Side-chain swaps in a minibinder against a DUF2384 domain-containing protein

The target is a DUF2384 domain-containing protein from Planctomycetota, and the sequence used may be one domain of it. The binder is a helical miniprotein of 66 residues.

Target sequence: MLAPRKKTAAKSASRQHAAAKPGVKDEASGKLPTLPAESVEVLTIRQALGVNRKTFSRLSGYSERAVAAWESGKPLSDSSRQRMMELQRLERALSSVMQAEFISQWLQTPNDGFGGLKPVEVIERGEIDRIWRMVYLLESGVAG

Starting binder sequence: MTPEERRELFEKTKRLIEKVVEYARSPEEAERHYKAVIGLFHVQLSEEAKRQLKEYFERLMREAAQ

This is the structural model for those sequences.
């Protein structure tokens, strides 16, 4: 049995990460020490999305144990911080087009715009760009 | 949601559907973008509102095809 596309192979994507965050992210270097703030940031993002840890685990690609540890004060790695920042951007984008109390329901409701998939499933499959395109089109309209 | 907020969302959604029809390069693209617009707001829209928006989209598409 050859061909199963193992997620384990794909998660070495965090290695290519060593080069990837294009140099504008000095936020970590501007803030020594950051540990308690980082734990608050993960919880804050999850609360703003309105989801429990199980759903957040699906959105982030990290285990519920890892999420719980970060919410309890464990520091983020560079790669996990970048993922949290992406989810924060997702929350902000959704808040710009819908009232915040509907975000959780939206993420978990089957969606004809995604062929019947829930948005959480779209993100879980690595297709978050489909959501960016949806929000960007609507947010900008023709030119804003 | 207040009734005023529901009304504003409905009108905003109509305006977005208008842009979808104007922007689309093909009927297939218009349909995909229409589904994206509805897909973004459907949890906040009533079934009646969604029915009316679908009818509006279809009318605009017919007018654009003339």
């Amino acid at each position: 049995m050859l061909a199963p596309r193992k997620k384990t192979a794909a998660k070495s994507a965090s290695r290519q990460h060593a080069a990837a965050k294009p140099g504008v992210k000095d936020e970590a270097s501007g803030k020594l020490p950051t540990l308690p703030a980082e734990s608050v940031e993960v919880l804050t993002i999850r609360q703003a999305l309105g989801v429990n840890r199980k759903t957040f685990s699906r959105l982030s690609g990290y285990s519920e144990r890892a999420v719980a540890a970060w919410e309890s004060g464990k520091p983020l790695s560079d790669s996990s911080r970048q993922r949290m920042m992406e989810l924060q951007r997702l929350e902000r984008a959704l808040s710009s087009v819908m009232q915040a109390e509907f975000i959780s329901q939206w993420l978990q409701t089957p969606n004809d715009g995604f062929g019947g998939l829930k948005p959480v499933e779209v993100i879980e499959r690595g297709e978050i760009d489909r959501i960016w395109r949806m929000v960007y089109l609507l947010e900008s309209g023709v030119a804003g | 949601m207040t009734p005023e907020e529901r009304r504003e969302l409905f009108e905003k959604t109509k305006r977005l559907i208008e842009k979808v029809v104007e922007y689309a390069r093909s009927p297939e693209e218009a349909e995909r973008h229409y589904k994206a617009v509805i897909g973004l707001f459907h949890v906040q829209l009533s079934e009646e509102a969604k029915r009316q928006l679908k009818e509006y989209f279809e009318r605009l598409m017919r007018e654009a095809a003339q």

The site includes the target's helical residues Val97, Phe102, Gln105, Trp106, Met134, Val135, Leu137 and Leu138, along with loop residues Met98, Gln99, Thr109 to Gly113, Gly141 and Val142. The binder's second helix lies across it, with additional contacts from the first helix and the N-terminus. Throughout, residues numbered up to 66 are the binder's and higher numbers are the target's. All structures and changes in binding are computed, not measured. Each trial is made on, and compared with, the best design so far, called the baseline.

Trial 1 is H42Q, and the verdict is a predicted improvement in binding. His42, on the second helix, rests against target Thr109, whereas Gln42 hydrogen-bonds to the backbone of Pro110. A flexible amide probably reaches this loop's backbone more easily than a rigid ring does. The swap enters the baseline.

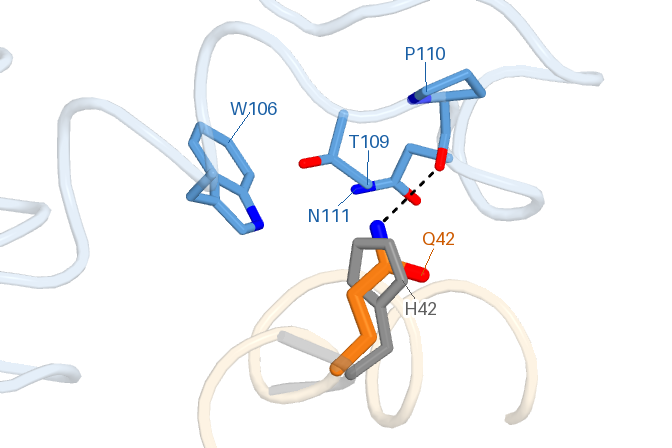
H42Q beside target Trp106, Thr109, Pro110 and Asn111, with the old side chain gray, the new one orange and target residues blue. Dashes in these pictures mark polar contacts in a single prediction; the text goes by what most predictions agree on, which may be fewer bonds.

On the prediction for trial 2, E29D would make binding much weaker. Neither Glu29 nor Asp29, early in the second helix, keeps a steady contact with the target, yet Leu16 and Phe41 leave target Leu138 and the Leu40 backbone loses its hydrogen bond to Trp106. Aspartate favors helices less than glutamate does, but the contacts do not explain these distant effects. Glu29 stays.

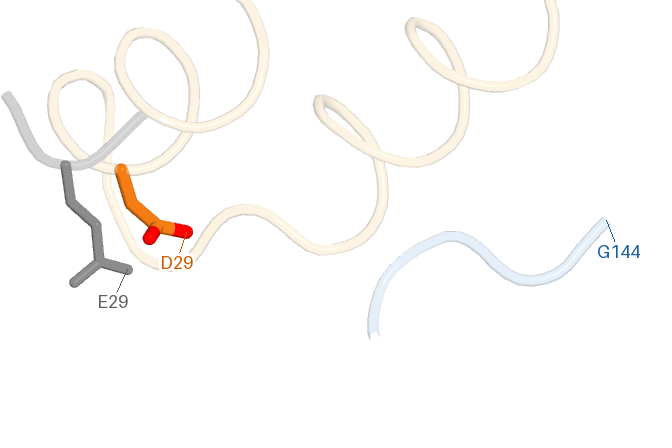
E29D, drawn with target Gly144.

Against the baseline, V37L+G39H in trial 3 is predicted to give a far poorer binder. Val37 only grazes target Leu137 and Leu138, while Leu37 settles against Leu138. His39 keeps the backbone hydrogen bonds that Gly39 makes to Trp106 and Asn111 and adds contact with Asp112 and Gly113, but binder Glu5 loses its bond to Gln99. A ring may crowd the target loop where glycine lets it lie close, although either swap could be responsible. Neither is kept.

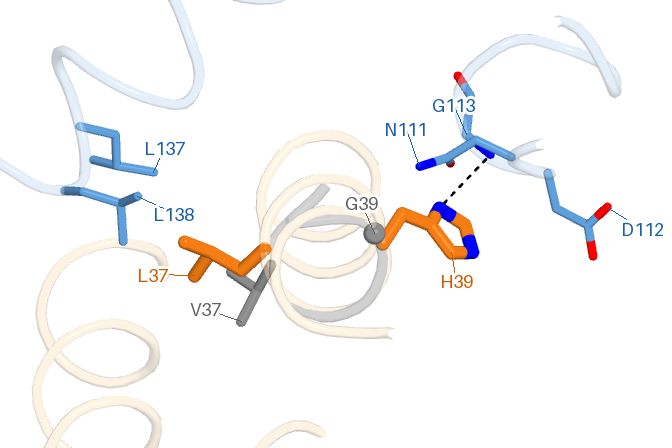
V37L+G39H with target Asn111, Asp112, Gly113, Leu137 and Leu138.

For M1I+V43W, trial 4, the predicted verdict is strongly impaired binding. The N-terminal Met1 touches target Phe102, and Ile1 has no steady partner. Trp43 meets the same residues as Val43, namely Phe102, Gln105, Trp106 and Thr109, but the Gly39 and Glu5 hydrogen bonds disappear. Elsewhere, binder Lys12 bonds to the Val97 backbone, Tyr23 meets Leu137, and Arg25 approaches the like-charged Arg133. The large indole may prop the second helix away from the target. The baseline stands.

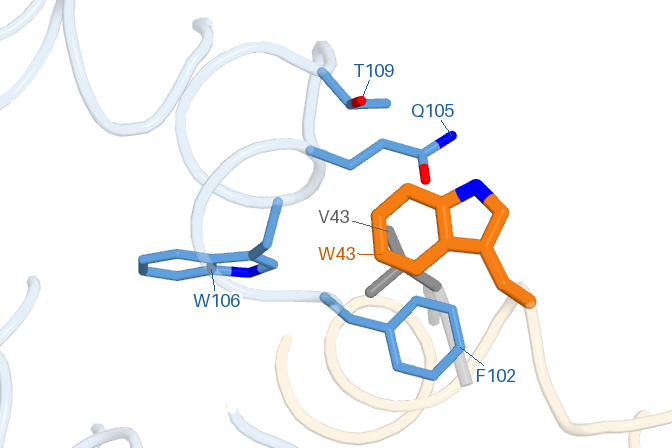
V43W among target Phe102, Gln105, Trp106 and Thr109.

In trial 5, L16F+A36V would greatly weaken binding, according to the model. Phe16, on the first helix, adds target Val97 to the Leu138 contact of Leu16. Val36 reaches beyond Met134, the partner of Ala36, to Gly113 and Phe114. The binder shifts, gaining some contacts but losing those from Met1 to Phe102, Glu5 to Gln99 and Gly39 to Trp106. The added bulk seems to be accommodated by moving the binder, and both swaps are dropped.

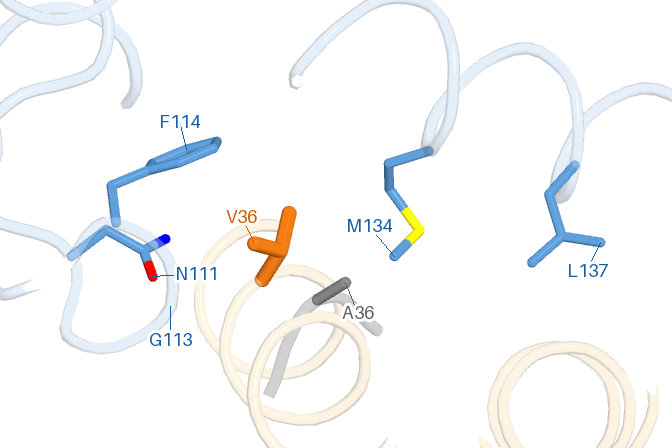
A36V with target Asn111, Gly113, Phe114, Met134 and Leu137.

Trial 6, G39V+L40M, is predicted to bind far less well than the baseline. Val39 keeps its backbone bonds and presses on target Asn111, Gly113, Phe114 and Met134. Leu40 sits in a hydrophobic patch of Val97, Met98, Trp106, Met134, Val135 and Leu138, of which Met40 retains only Trp106, Met134 and Leu138. The backbone bond from position 40 to Trp106 also goes, as does the Glu5 bond. Crowding at 39, a looser fit at 40, or both could account for this. The pair is set aside.

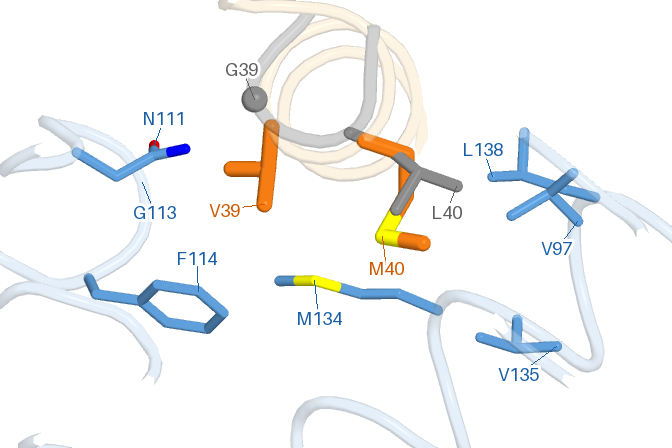
G39V+L40M with target Val97, Asn111, Gly113, Phe114, Met134, Val135 and Leu138.

The verdict on trial 7, V37F+L40K, is a large predicted impairment. The variant cannot be placed reliably on the target, so its contacts are unknown. Putting a charged lysine into the hydrophobic patch is a plausible cause, though a large ring in place of Val37 may contribute. Neither swap is retained.

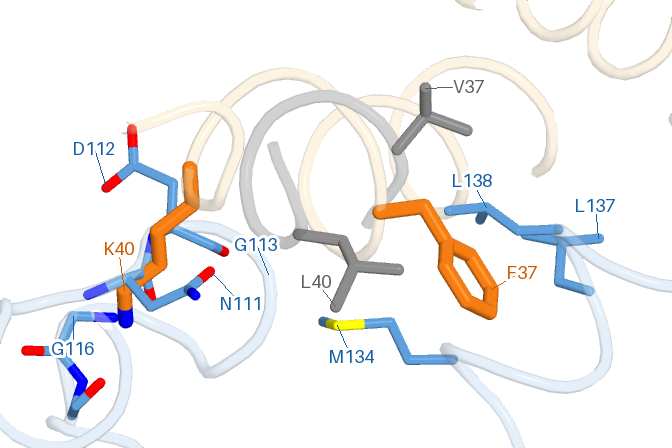
V37F+L40K laid onto the baseline's pose, with target residues including Asn111, Met134, Leu137 and Leu138.

On the prediction for trial 8, L16F+Y23V would make binding weaker. Phe16 again touches target Val97 and Leu138. Tyr23, on the first helix, only brushes Gly141 and Val142, whereas Val23 meets Leu137. As in trial 5, Lys12 and Phe41 gain contacts while Met1 leaves Phe102 and the Glu5–Gln99 and Gly39–Trp106 bonds break. This repetition suggests that the shared Phe16 drives the rearrangement. The baseline is unchanged.

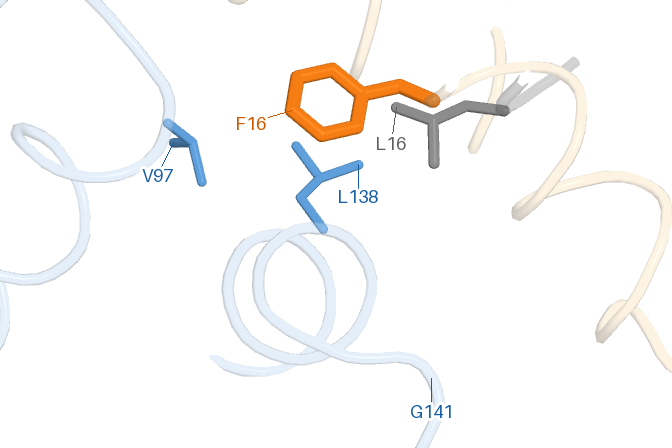
L16F with target Val97, Leu138 and Gly141.

Relative to the baseline, M1Y+G39I in trial 9 is expected to be a much poorer binder. No dependable complex emerges to compare with the old Met1 and Gly39 contacts. Every replacement of Gly39 so far accompanies a large predicted loss, which suggests little room beside the target loop, although none was made alone. Both swaps are discarded.

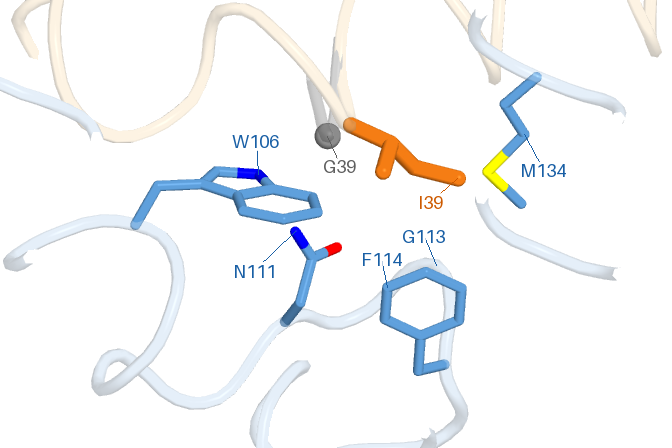
G39I with target Trp106, Asn111, Gly113, Phe114 and Met134.

Trial 10 is M1S+Q42L, with a predicted verdict of severely impaired binding. The binder's placement is again uncertain. Leucine cannot make the side-chain hydrogen bond of Gln42 to target Pro110, and serine offers Phe102 little nonpolar surface, so either loss may matter. Met1 and Gln42 remain.

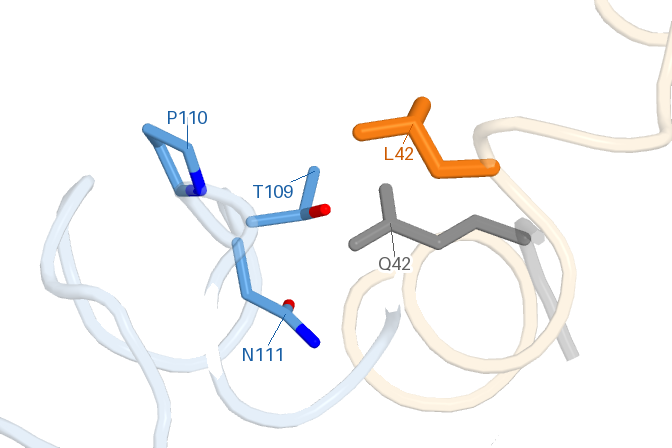
Q42L beside target Thr109, Pro110 and Asn111.

In trial 11, Y23R+Y56L would strengthen binding, as modelled. Where Tyr23 makes only glancing contact, Arg23 hydrogen-bonds to the backbone of target Gly141, a natural role for a long hydrogen-bond donor beside a loop. Position 56, on the third helix, has no steady target contact as either residue. The new bond is the visible gain, but Leu56 could act through the binder's own fold. Both swaps join the baseline.

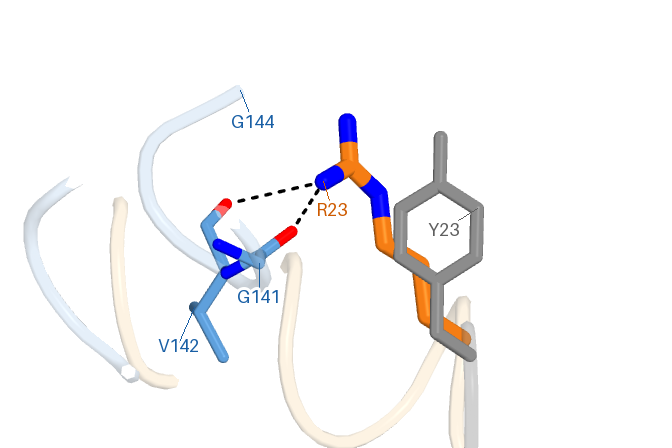
Y23R with target Gly141, Val142 and Gly144.

Against this baseline, L16I+L40Y in trial 12 is predicted to give a poorer binder. Leu16 now touches target Leu138 and Val142, and Ile16 keeps only Val142. Tyr40 preserves the contacts of Leu40 and extends to Leu94 and Val135, while Val37 gains Leu138, but Arg23 loses its bond to Gly141. Wider packing in the patch may come at the expense of the first helix's position. The pair is not adopted.

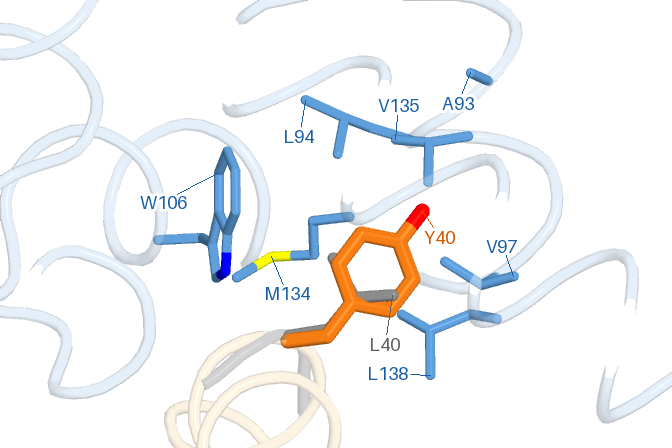
L40Y with target Ala93, Leu94, Val97, Trp106, Met134, Val135 and Leu138.

For A36M+L40R, trial 13, the predicted verdict is a heavily impaired binder. Met36 adds target Leu137 to the Met134 contact. Arg40 bonds to the Val97 backbone and touches Val97, Met98 and Leu138, but gives up Trp106 and Met134. Leu16 and Phe41 also leave Leu138, and the Glu5 bond breaks. As with lysine, a charged group probably suits this patch badly, though Met36 may share responsibility. The baseline holds.

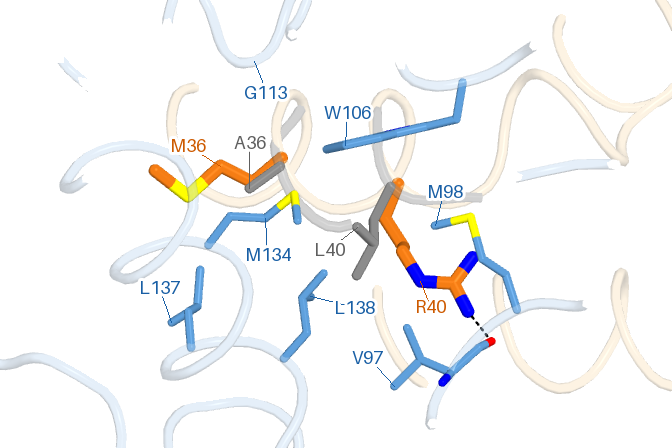
A36M+L40R with target Val97, Met98, Trp106, Gly113, Met134, Leu137 and Leu138.

On the prediction for trial 14, A36D+Q44M would leave binding about the same. Asp36 touches target Met134 as Ala36 does. Met44 keeps the contacts of Gln44 with Met98 and Phe102 but lacks its hydrogen bond to the Gln99 backbone. That bond may be dispensable, unless the swaps offset each other. Neither is carried forward.

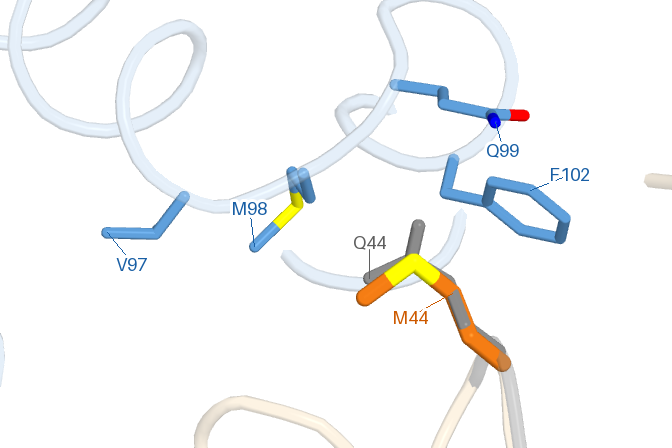
Q44M with target Val97, Met98, Gln99 and Phe102.

Trial 15, H33M+V43F, is predicted to bind less well than the baseline. Met33, on the second helix, adds target Met134 to the Leu137 contact of His33, while Phe43 loses the Trp106 contact of Val43. The binder moves: Met1 leaves Phe102, Glu5 leaves Gln99, and Arg23 trades Gly141 for Arg133 and Leu137. As in trial 4, an aromatic ring at 43 may be too large. Both swaps are left out.

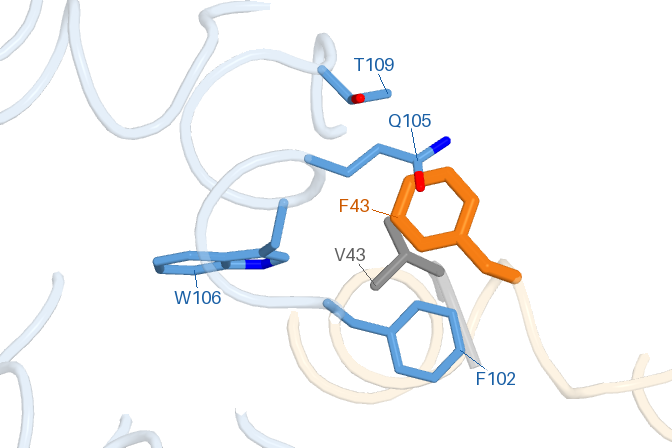
V43F with target Phe102, Gln105, Trp106 and Thr109.

The verdict on trial 16, L16D+A36S, is improved predicted binding. Asp16 still touches target Leu138 but drops Val142, and Ser36 meets Met134 as Ala36 does. These contacts do not explain the gain, and neither swap can be credited alone. The result does suggest that position 16 need not be hydrophobic. Both enter the baseline.

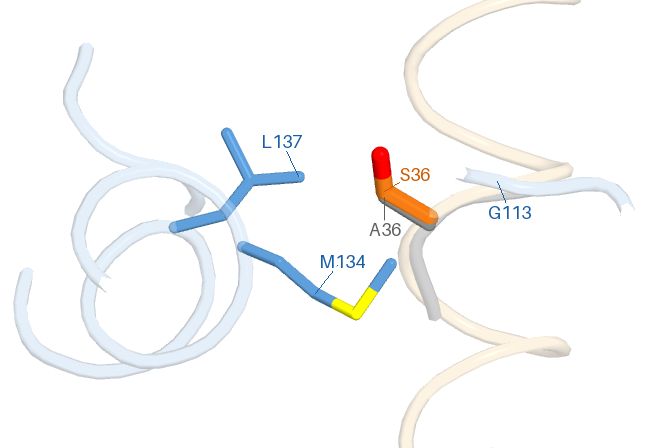
A36S with target Gly113, Met134 and Leu137.

In trial 17, H33K+Q44M would make little difference to predicted binding. Lys33 lies against target Leu137 like His33, presumably through its aliphatic stem. Met44 again keeps Met98 and Phe102 without the Gln99 bond, and Phe41 loses Val97. With trial 14, this suggests some tolerance at position 44. The baseline is retained.

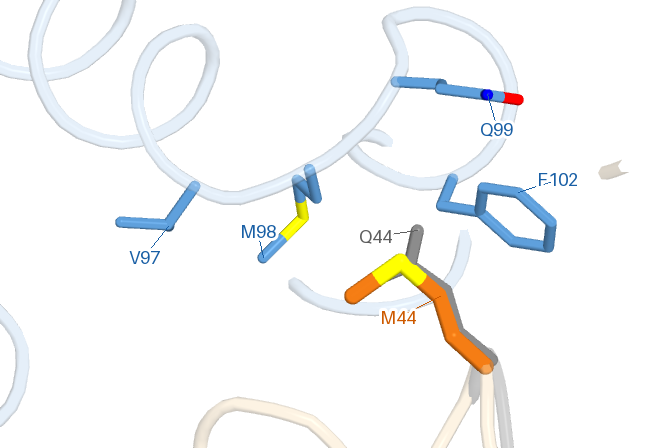
Q44M beside target Val97, Met98, Gln99 and Phe102.

Against the baseline, S36P+V43F in trial 18 is predicted to give a far poorer binder. Pro36 touches target Gly113 and Phe114 instead of Met134, while Phe43 keeps the partners of Val43. The binder shifts, with Lys19 and Arg23 bonding to the Leu138 and Leu137 backbones, but Gly39 and Leu40 lose their bonds to Trp106 and Glu5 loses Gln99. Proline may distort the second helix, and the ring at 43 may again crowd the site. Neither is kept.

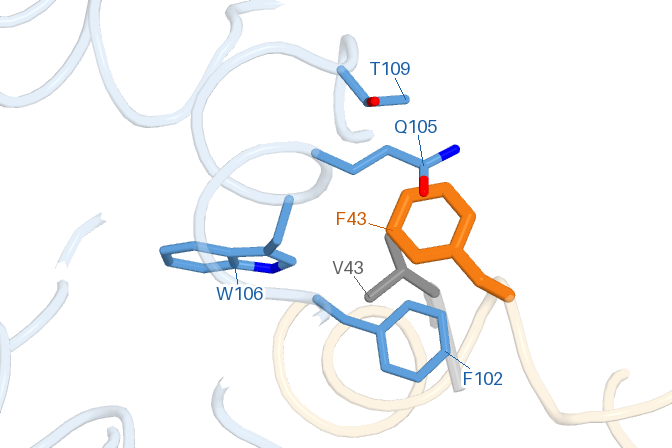
V43F among target Phe102, Gln105, Trp106 and Thr109.

The best design is that of trial 16, carrying L16D+Y23R+A36S+H42Q+Y56L. It is predicted to bind far better than the starting design, with a confidently modelled interface. In that model, binder Lys35 touches target Asp112, and the Arg23 bond to Gly141 is not among the steady contacts.

Final binder sequence: MTPEERRELFEKTKRDIEKVVERARSPEEAERHYKSVIGLFQVQLSEEAKRQLKELFERLMREAAQ

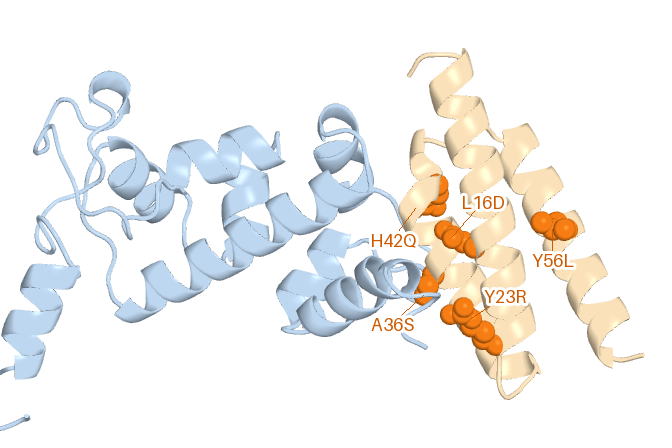
The final complex, with the target pale blue, the binder pale orange and side chains that differ from the start as orange spheres.

The predictions favor a closely seated second helix, with positions 39 to 44 carrying the interface. They favor glycine at 39, with backbone bonds to target Trp106 and Asn111; leucine at 40 against Val97, Met134 and Val135; a hydrogen-bonding glutamine at 42 for the Pro110 backbone; and a compact valine at 43 among Phe102, Gln105, Trp106 and Thr109. Phe41 covers Val97 but was never varied, and position 44 accepts glutamine or methionine against Met98 and Phe102. Around this core, the models prefer a small residue such as serine at 36 and retention of Met1, Glu29 and the Glu5 bond to Gln99, and they accommodate Asp16, Arg23 and Leu56. They disfavor side chains at 39, positive charge at 40, aromatic rings at 16 or 43, valine, methionine or proline at 36, and aspartate at 29. Most of these preferences are inferred from paired swaps, but their common message is that extra packing tends not to help predicted binding when it costs existing hydrogen bonds.